Mutating an antibody Fv against a CdiI immunity protein

The target was a CdiI immunity protein domain-containing protein from Erythrobacteraceae.

Target sequence: MNHFPPTEIRNLNELEAFDAMIAFIRAYWELRGKTSDDIANLLSNIDRNVWANGVPGDPASWGDWQIAVSSVLRTNGS

Starting Fv, with heavy (H:) and light (L:) chains each numbered sequentially: VH: QVQLVQSGAEVKKPGASVKVSCKAFGYTHDDYFIHWVRQAPGQGLEWVGWIVMYPDPTNYAQKFQGRVTMTRDTSISTAYMELSRLRSDDTAVYYCARSLLTNDFFDIWGQGTMVTVSS VL: DIQMTQSPSSVSASVGDRVTIACRASESVLKFLNWYQQRPGKAPQLLIYAISNLYSGVPSRFSGSGSGTDFTLTINSLQPEDFATYYCQQTKRNPETFGGGTKLEIK

Co-folded model of the target and the binder:
């Protein structure tokens, strides 16, 4: 990577960013051979393919996510 | 509509190798796994391993480590499984199946490739 | 490796019957538990993922339940097309493993 951050950066809404986080964590877990029980538990709680209505496996995860998003936006001088 | 189409049946002698292909049609996507699952005659399903179409890692069941090699040719959307030093108990139907990076279930399966190992 | 044990290994039943198939894991698989149906001479097909979620196009007479180590597939009001072999699968640890299968035969 010649520099960071890259000059072309996509915009994601909160839900897209949540789903991208899930995909990133799942890929990490899969590619490392599924050796971490802590990551398996995390994925079970945040995965939106568990319930028919698309709510995370632990419904509180969305609220926790929004708290994290708010923290990032405040840090960037919101 | 995504489909997985596998190469035809193979008859091999013990000690030989077999290479089975699995070509994806319809939609090619950089973020999926191709899994290989085998089924001996009259027996259940046994997971062999997976290859990621992009990027380039693999994961094999320990039972097959050292005898199996999974490769891909992304220009033609094809995954391959090669099994070496064949034995009669490797006789099975070999399936390829897809999962997406966002889930762990196999929603698209190939039709299966019969591999017969006999003296 | 996580061992998946299905019971019974076979069952005879009539159209209209209710059938229950059990699957037990040697350790907790959390919600990483799927069910497949395999008709004779065909590739397996996904029925249920994450314990209880019906895959698209699967009839509502199929249901899944359980948690941790003990799981159940239930078929209400058995239909002729349901005579097949059923497999559970855990995806929590590699190697991913399947149960030994339950063959459902017409009585």

All structures here were modelled, so every effect on binding is a prediction, not a measurement.

The first trial put leucine in place of H:Asp104, in CDR-H3, and the predicted effect was negative. The aspartate had only grazed the target's Arg26, and the leucine variant could not be placed on the target with confidence. The contacts therefore left the loss unexplained. The starting design remained the current lead.

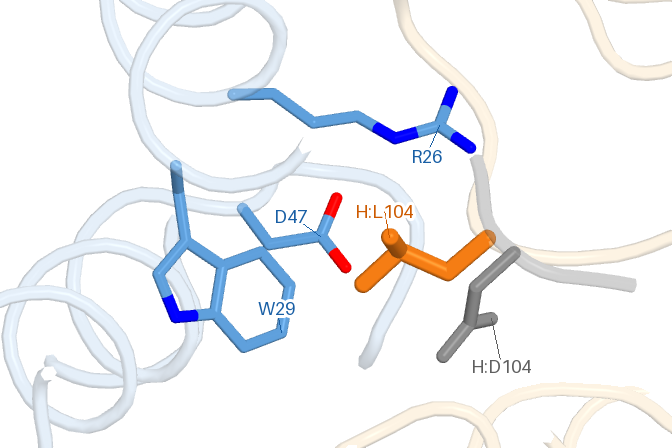
Leucine (orange) in place of H:Asp104 (gray), with the target's Arg26, Trp29 and Asp47 in blue. These views use one predicted model apiece and draw its polar contacts as dashes; the text follows the consensus of the predictions, so the two can differ.

Serine in place of L:Asn94, in CDR-L3, left the modelled interaction about the same. Asparagine had rested against the target's Lys34, while the shorter serine only brushed that lysine and the adjacent Gly33. This suggested that the original contact contributed little, and the mutation was not kept.

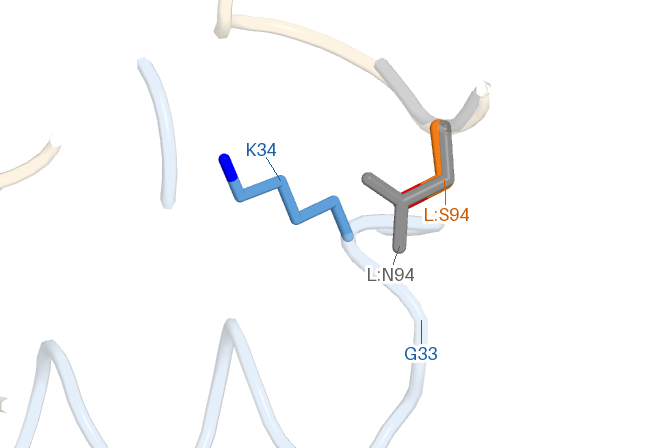
Serine in place of L:Asn94, with the target's Gly33 and Lys34.

Glutamate in place of H:Ser99, in CDR-H3, gave a predicted gain. Serine had made no lasting contact, whereas the longer, negatively charged glutamate formed a salt bridge with the target's Arg26. That pairing probably outweighed the cost of lying near the target's acidic Glu30. Elsewhere, L:Lys31 gained packing and a salt bridge with target Asp47, and a hydrogen bond to target Asn49. This variant became the current lead.

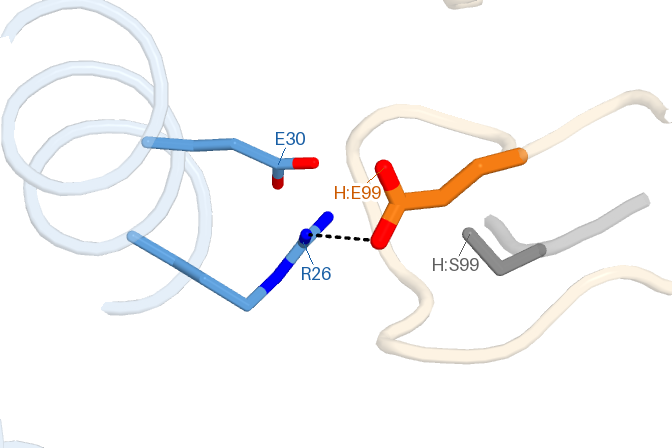
Glutamate in place of H:Ser99, with the target's Arg26 and Glu30.

The next trial combined aspartate in place of H:Asn103, in CDR-H3, with asparagine in place of L:Ala50, in CDR-L2. The modelled interaction got weaker. A backbone hydrogen bond from H:Asn103 to target Arg26 gave way to faint contact with target Arg26 and Glu30. L:Ala50 had packed against target Asn49, which its replacement hardly touched, and L:Lys31 lost its hydrogen bond to the same residue. Either mutation could have been responsible, and both were dropped.

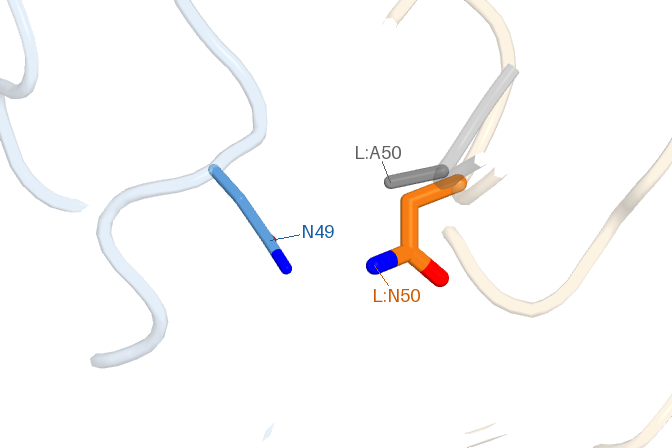
Asparagine in place of L:Ala50, with the target's Asn49.

Isoleucine in place of H:Leu101 and serine in place of H:Thr102, both in CDR-H3, together had a neutral predicted effect. The old residues had only skimmed the target. Isoleucine now packed against target Ala27, while serine lay against target Ala23 and Arg26 and made hydrogen bonds involving backbone atoms with both, and with target Glu30. H:Asp104 gained a salt bridge to target Lys34, but L:Lys31 lost its bond to target Asn49. New hydrogen bonds often just replace bonds to water, which may explain why the extra contacts brought no benefit. The current lead was unchanged.

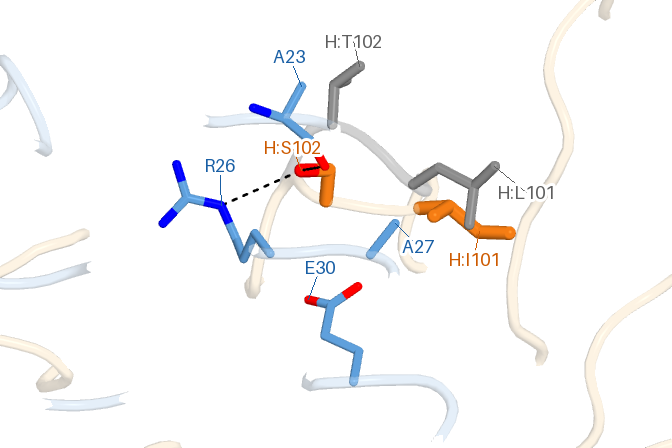
Serine in place of H:Thr102 and isoleucine in place of H:Leu101, with the old binder overlaid on the new pose beside the target's Ala23, Arg26, Ala27 and Glu30.

Tryptophan in place of H:Asp104, paired with leucine in place of L:Lys31 in CDR-L1, produced a predicted loss. The large ring reached the target's Arg26, Trp29, Leu43 and Asp47, and hydrogen-bonded to the last. Leucine kept the lysine's packing against target Ser44 and Val50 but gave up its salt bridge to Asp47 and hydrogen bond to Asn49. Taken with the first trial, this hinted that H:104 suited a small acidic residue better than a hydrophobic one, although the light-chain mutation might also have contributed. Neither was kept.

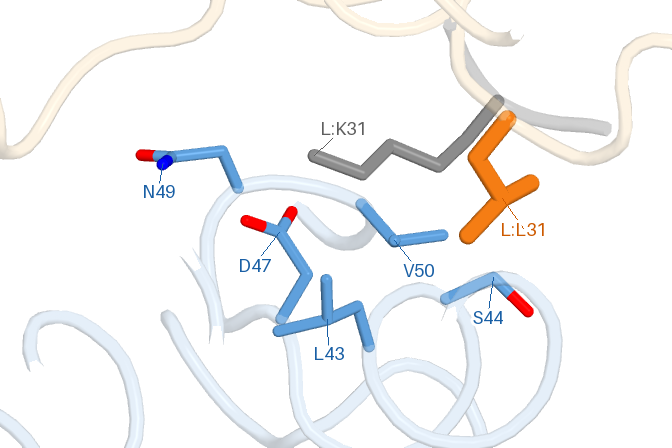
Leucine in place of L:Lys31, with the target's Leu43, Ser44, Asp47, Asn49 and Val50.

Isoleucine in place of H:Leu101 was then tried with tyrosine in place of L:Asn94, and predicted binding stayed level. Isoleucine again met target Ala27, and tyrosine extended the contact at target Lys34 to Glu30 and Gly33. The salt bridge from H:Asp104 to target Lys34 reappeared, while L:Ala50 lost its packing against target Asn49. Covering more surface was apparently not enough, and the current lead stood.

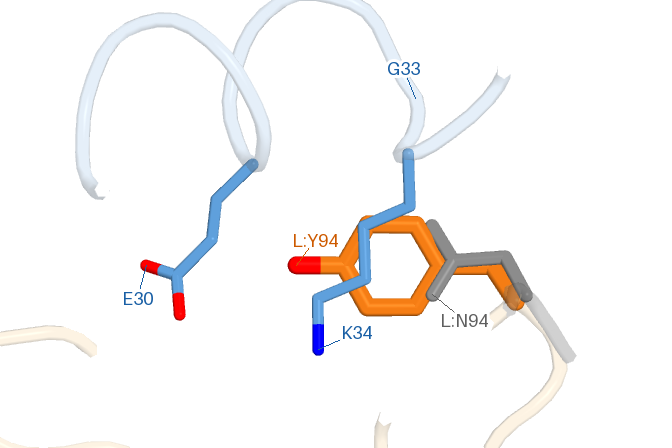
Tyrosine in place of L:Asn94, with the target's Glu30, Gly33 and Lys34.

With tyrosine in place of H:Asn103, the modelled interaction was essentially unchanged. The backbone hydrogen bond to target Arg26 faded to a light touch, and L:Lys31 lost its bond to target Asn49. A salt bridge gained between H:Asp104 and target Lys34 may have compensated. The mutation was set aside.

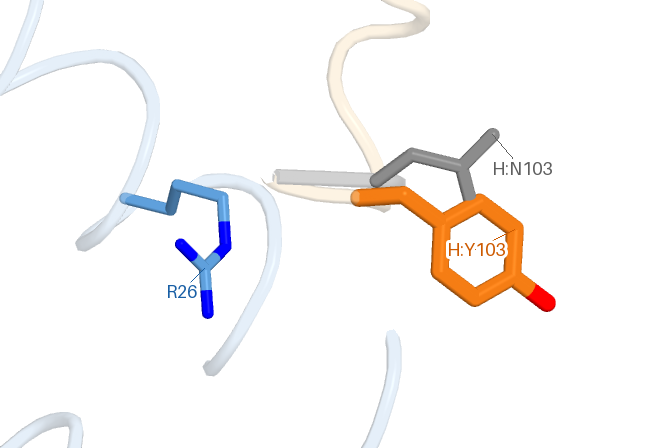
Tyrosine in place of H:Asn103, with the target's Arg26.

Methionine in place of L:Lys31 and glutamine in place of L:Asn94 together made the modelled interaction stronger. Methionine lost the lysine's salt bridge and hydrogen bond but preserved its packing against the target's Ser44, Asp47 and Val50, a fuller match than the branched leucine had managed. Glutamine, one methylene longer than asparagine, stayed against target Lys34 and added a hydrogen bond to target Glu30.

Elsewhere, H:His35 also bonded to that glutamate, H:Asp104 bridged to target Lys34, and L:Asn53 took over from L:Ala50 in packing against target Asn49. Giving the target's Glu30 more hydrogen-bond partners plausibly helped, but neither mutation was tested alone. Both entered the current lead.

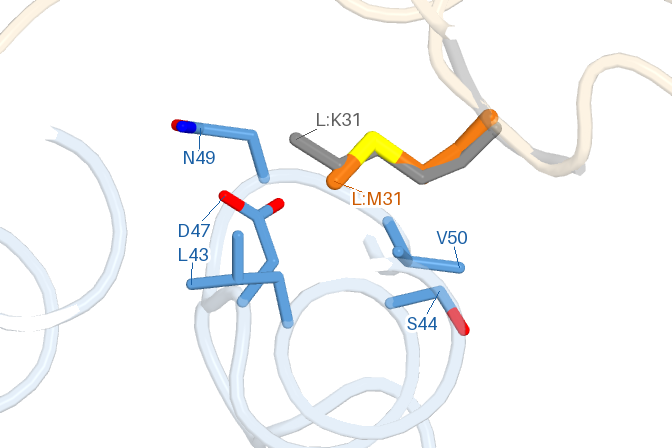
Methionine in place of L:Lys31, with the target's Leu43, Ser44, Asp47, Asn49 and Val50.

The following trial put lysine in place of H:Pro57, in CDR-H2, and tyrosine in place of H:Leu101. Its predicted effect was positive. Lysine, like proline, only grazed target Leu31, and tyrosine kept the leucine's backbone hydrogen bond to target Arg26 and packing against target Ala27. The new contact lay nearby, where H:Pro55 settled against target Leu31. Removing a rigid proline may have let the loop adjust, but the contacts did not show which mutation mattered. Both were carried into the current lead.

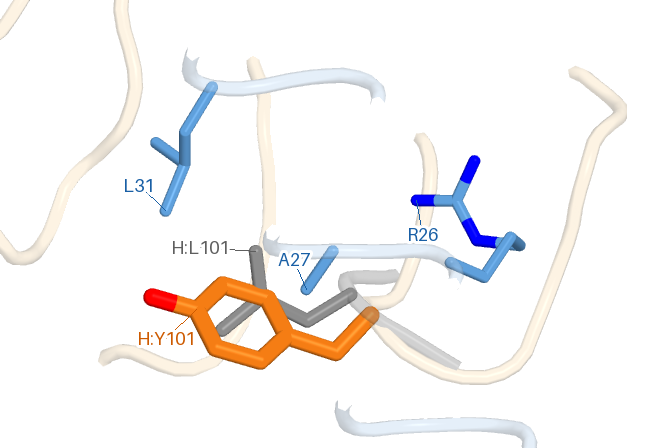
Tyrosine in place of H:Leu101, with the target's Arg26, Ala27 and Leu31.

Leucines in place of both L:Asn53, in CDR-L2, and L:Thr91, in CDR-L3, led to a predicted loss. L:Leu53 packed against the target's Asn49, Val50 and Ala52, but its side chain could not reproduce the asparagine's hydrogen bond to the Asn49 backbone. L:Leu91 retained the backbone bond to target Lys34. H:Lys57 and H:Asp104 gained packing, though the latter also came near the like charge of target Asp47. That repulsion and the missing bond may have outweighed the added packing. The pair was discarded.

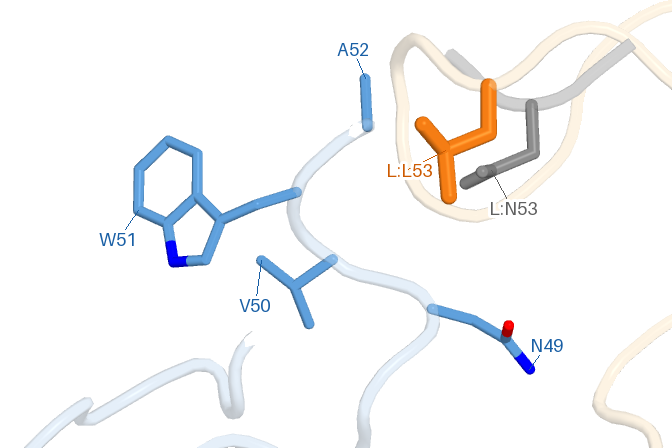
Leucine in place of L:Asn53, with the target's Asn49, Val50, Trp51 and Ala52.

Valine in place of H:Lys57 made no appreciable difference to predicted binding. Both side chains had only marginal contact with target Leu31, so a positive charge seemed unnecessary here. The current lead kept its lysine.

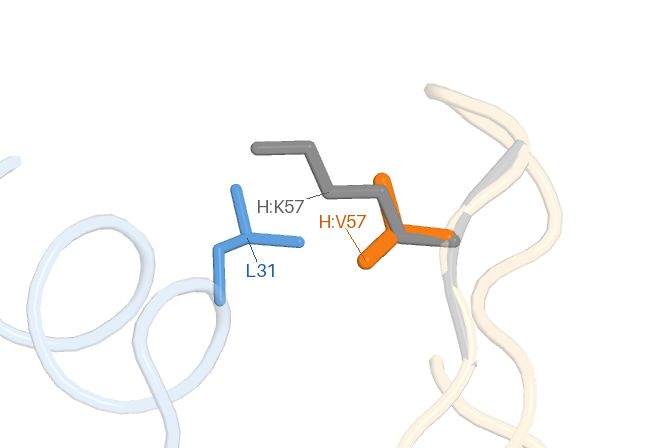
Valine in place of H:Lys57, with the target's Leu31.

For glutamine in place of H:Asn103, the predicted effect was neutral. The backbone hydrogen bond to target Arg26 survived, as is reasonable for a main-chain contact when one amide side chain replaces another. Asparagine was retained.

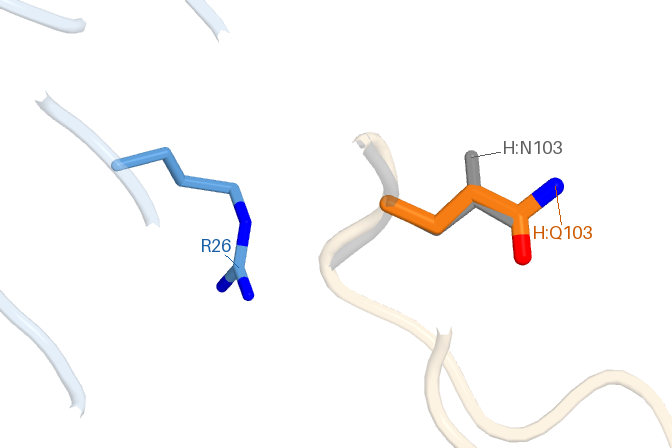
Glutamine in place of H:Asn103, with the target's Arg26.

With phenylalanine in place of H:Pro55, in CDR-H2, and arginine in place of H:Glu99, the modelled interaction got weaker. Phenylalanine lay against target Leu31 as proline had, and H:Lys57 joined it there. Arginine traded the salt bridge with target Arg26 for one with target Glu30, and brought its positive charge near target Lys34. The charge reversal seemed the likelier cause, given the earlier predicted gain from glutamate alone, but this trial did not isolate it. Neither mutation was adopted.

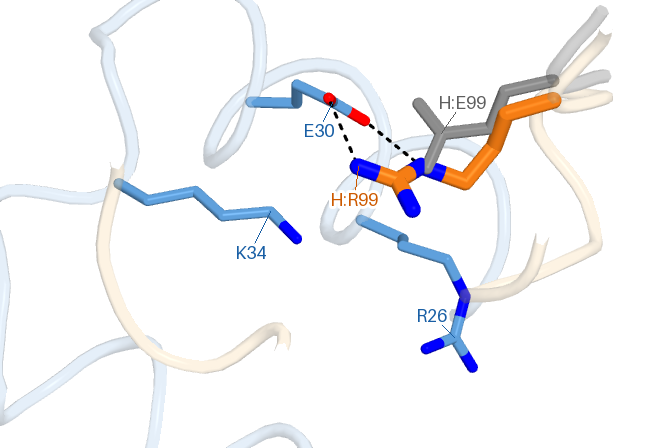
Arginine in place of H:Glu99, with the target's Arg26, Glu30 and Lys34.

Glutamine in place of H:Lys57, together with lysine in place of L:Arg93 in CDR-L3, gave neither a predicted gain nor a loss. Glutamine remained at the fringe of target Leu31, and lysine preserved the salt bridge with target Asp37, suggesting that either basic side chain could serve. The current lead stayed as it was.

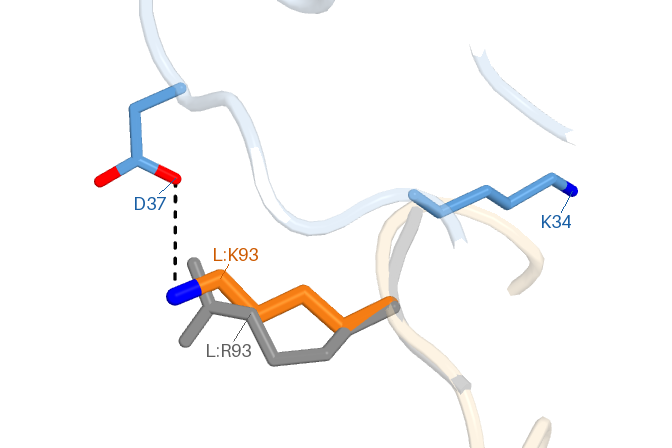
Lysine in place of L:Arg93, with the target's Lys34 and Asp37.

The best design overall carried H:Lys57, H:Glu99, H:Tyr101, L:Met31 and L:Gln94. Its predicted binding was far better than that of the starting Fv, and its interface was modelled with confidence.

Final sequence: VH: QVQLVQSGAEVKKPGASVKVSCKAFGYTHDDYFIHWVRQAPGQGLEWVGWIVMYPDKTNYAQKFQGRVTMTRDTSISTAYMELSRLRSDDTAVYYCARELYTNDFFDIWGQGTMVTVSS VL: DIQMTQSPSSVSASVGDRVTIACRASESVLMFLNWYQQRPGKAPQLLIYAISNLYSGVPSRFSGSGSGTDFTLTINSLQPEDFATYYCQQTKRQPETFGGGTKLEIK

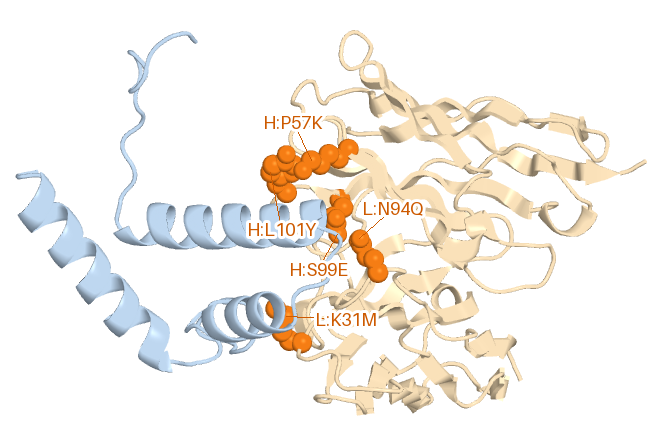
The final complex, with the target in pale blue, the binder in pale orange and side chains that differ from the start as orange spheres.

Against this target, the predictions favored a binder that matched the alternating charges of the target's Arg26, Glu30 and Lys34. Glutamate at H:99, paired with Arg26, had the clearest support. H:Asp104 bridged to both basic residues and L:Glu96 to the lysine, while H:His35 and L:Gln94 offered hydrogen bonds to Glu30. A basic residue at L:93 complemented target Asp37.

Around these charges, the favored design used aromatic and other nonpolar side chains. H:Phe33, H:Trp50, H:Val52 and H:Pro55 surrounded target Leu31, and H:Tyr101 covered target Ala27. L:Leu30, L:Met31 and L:Phe32 lined the target helix bearing Ala40 and Ser44. H:57 accepted lysine, valine or glutamine, and H:103 accepted asparagine, glutamine or tyrosine.

The predictions argued against a hydrophobic residue at H:104. With less certainty, because the mutations came in pairs, they also disfavored arginine at H:99, leucines at L:53 and L:91, and aspartate at H:103 with asparagine at L:50. Extra packing alone did not reliably strengthen the modelled interaction.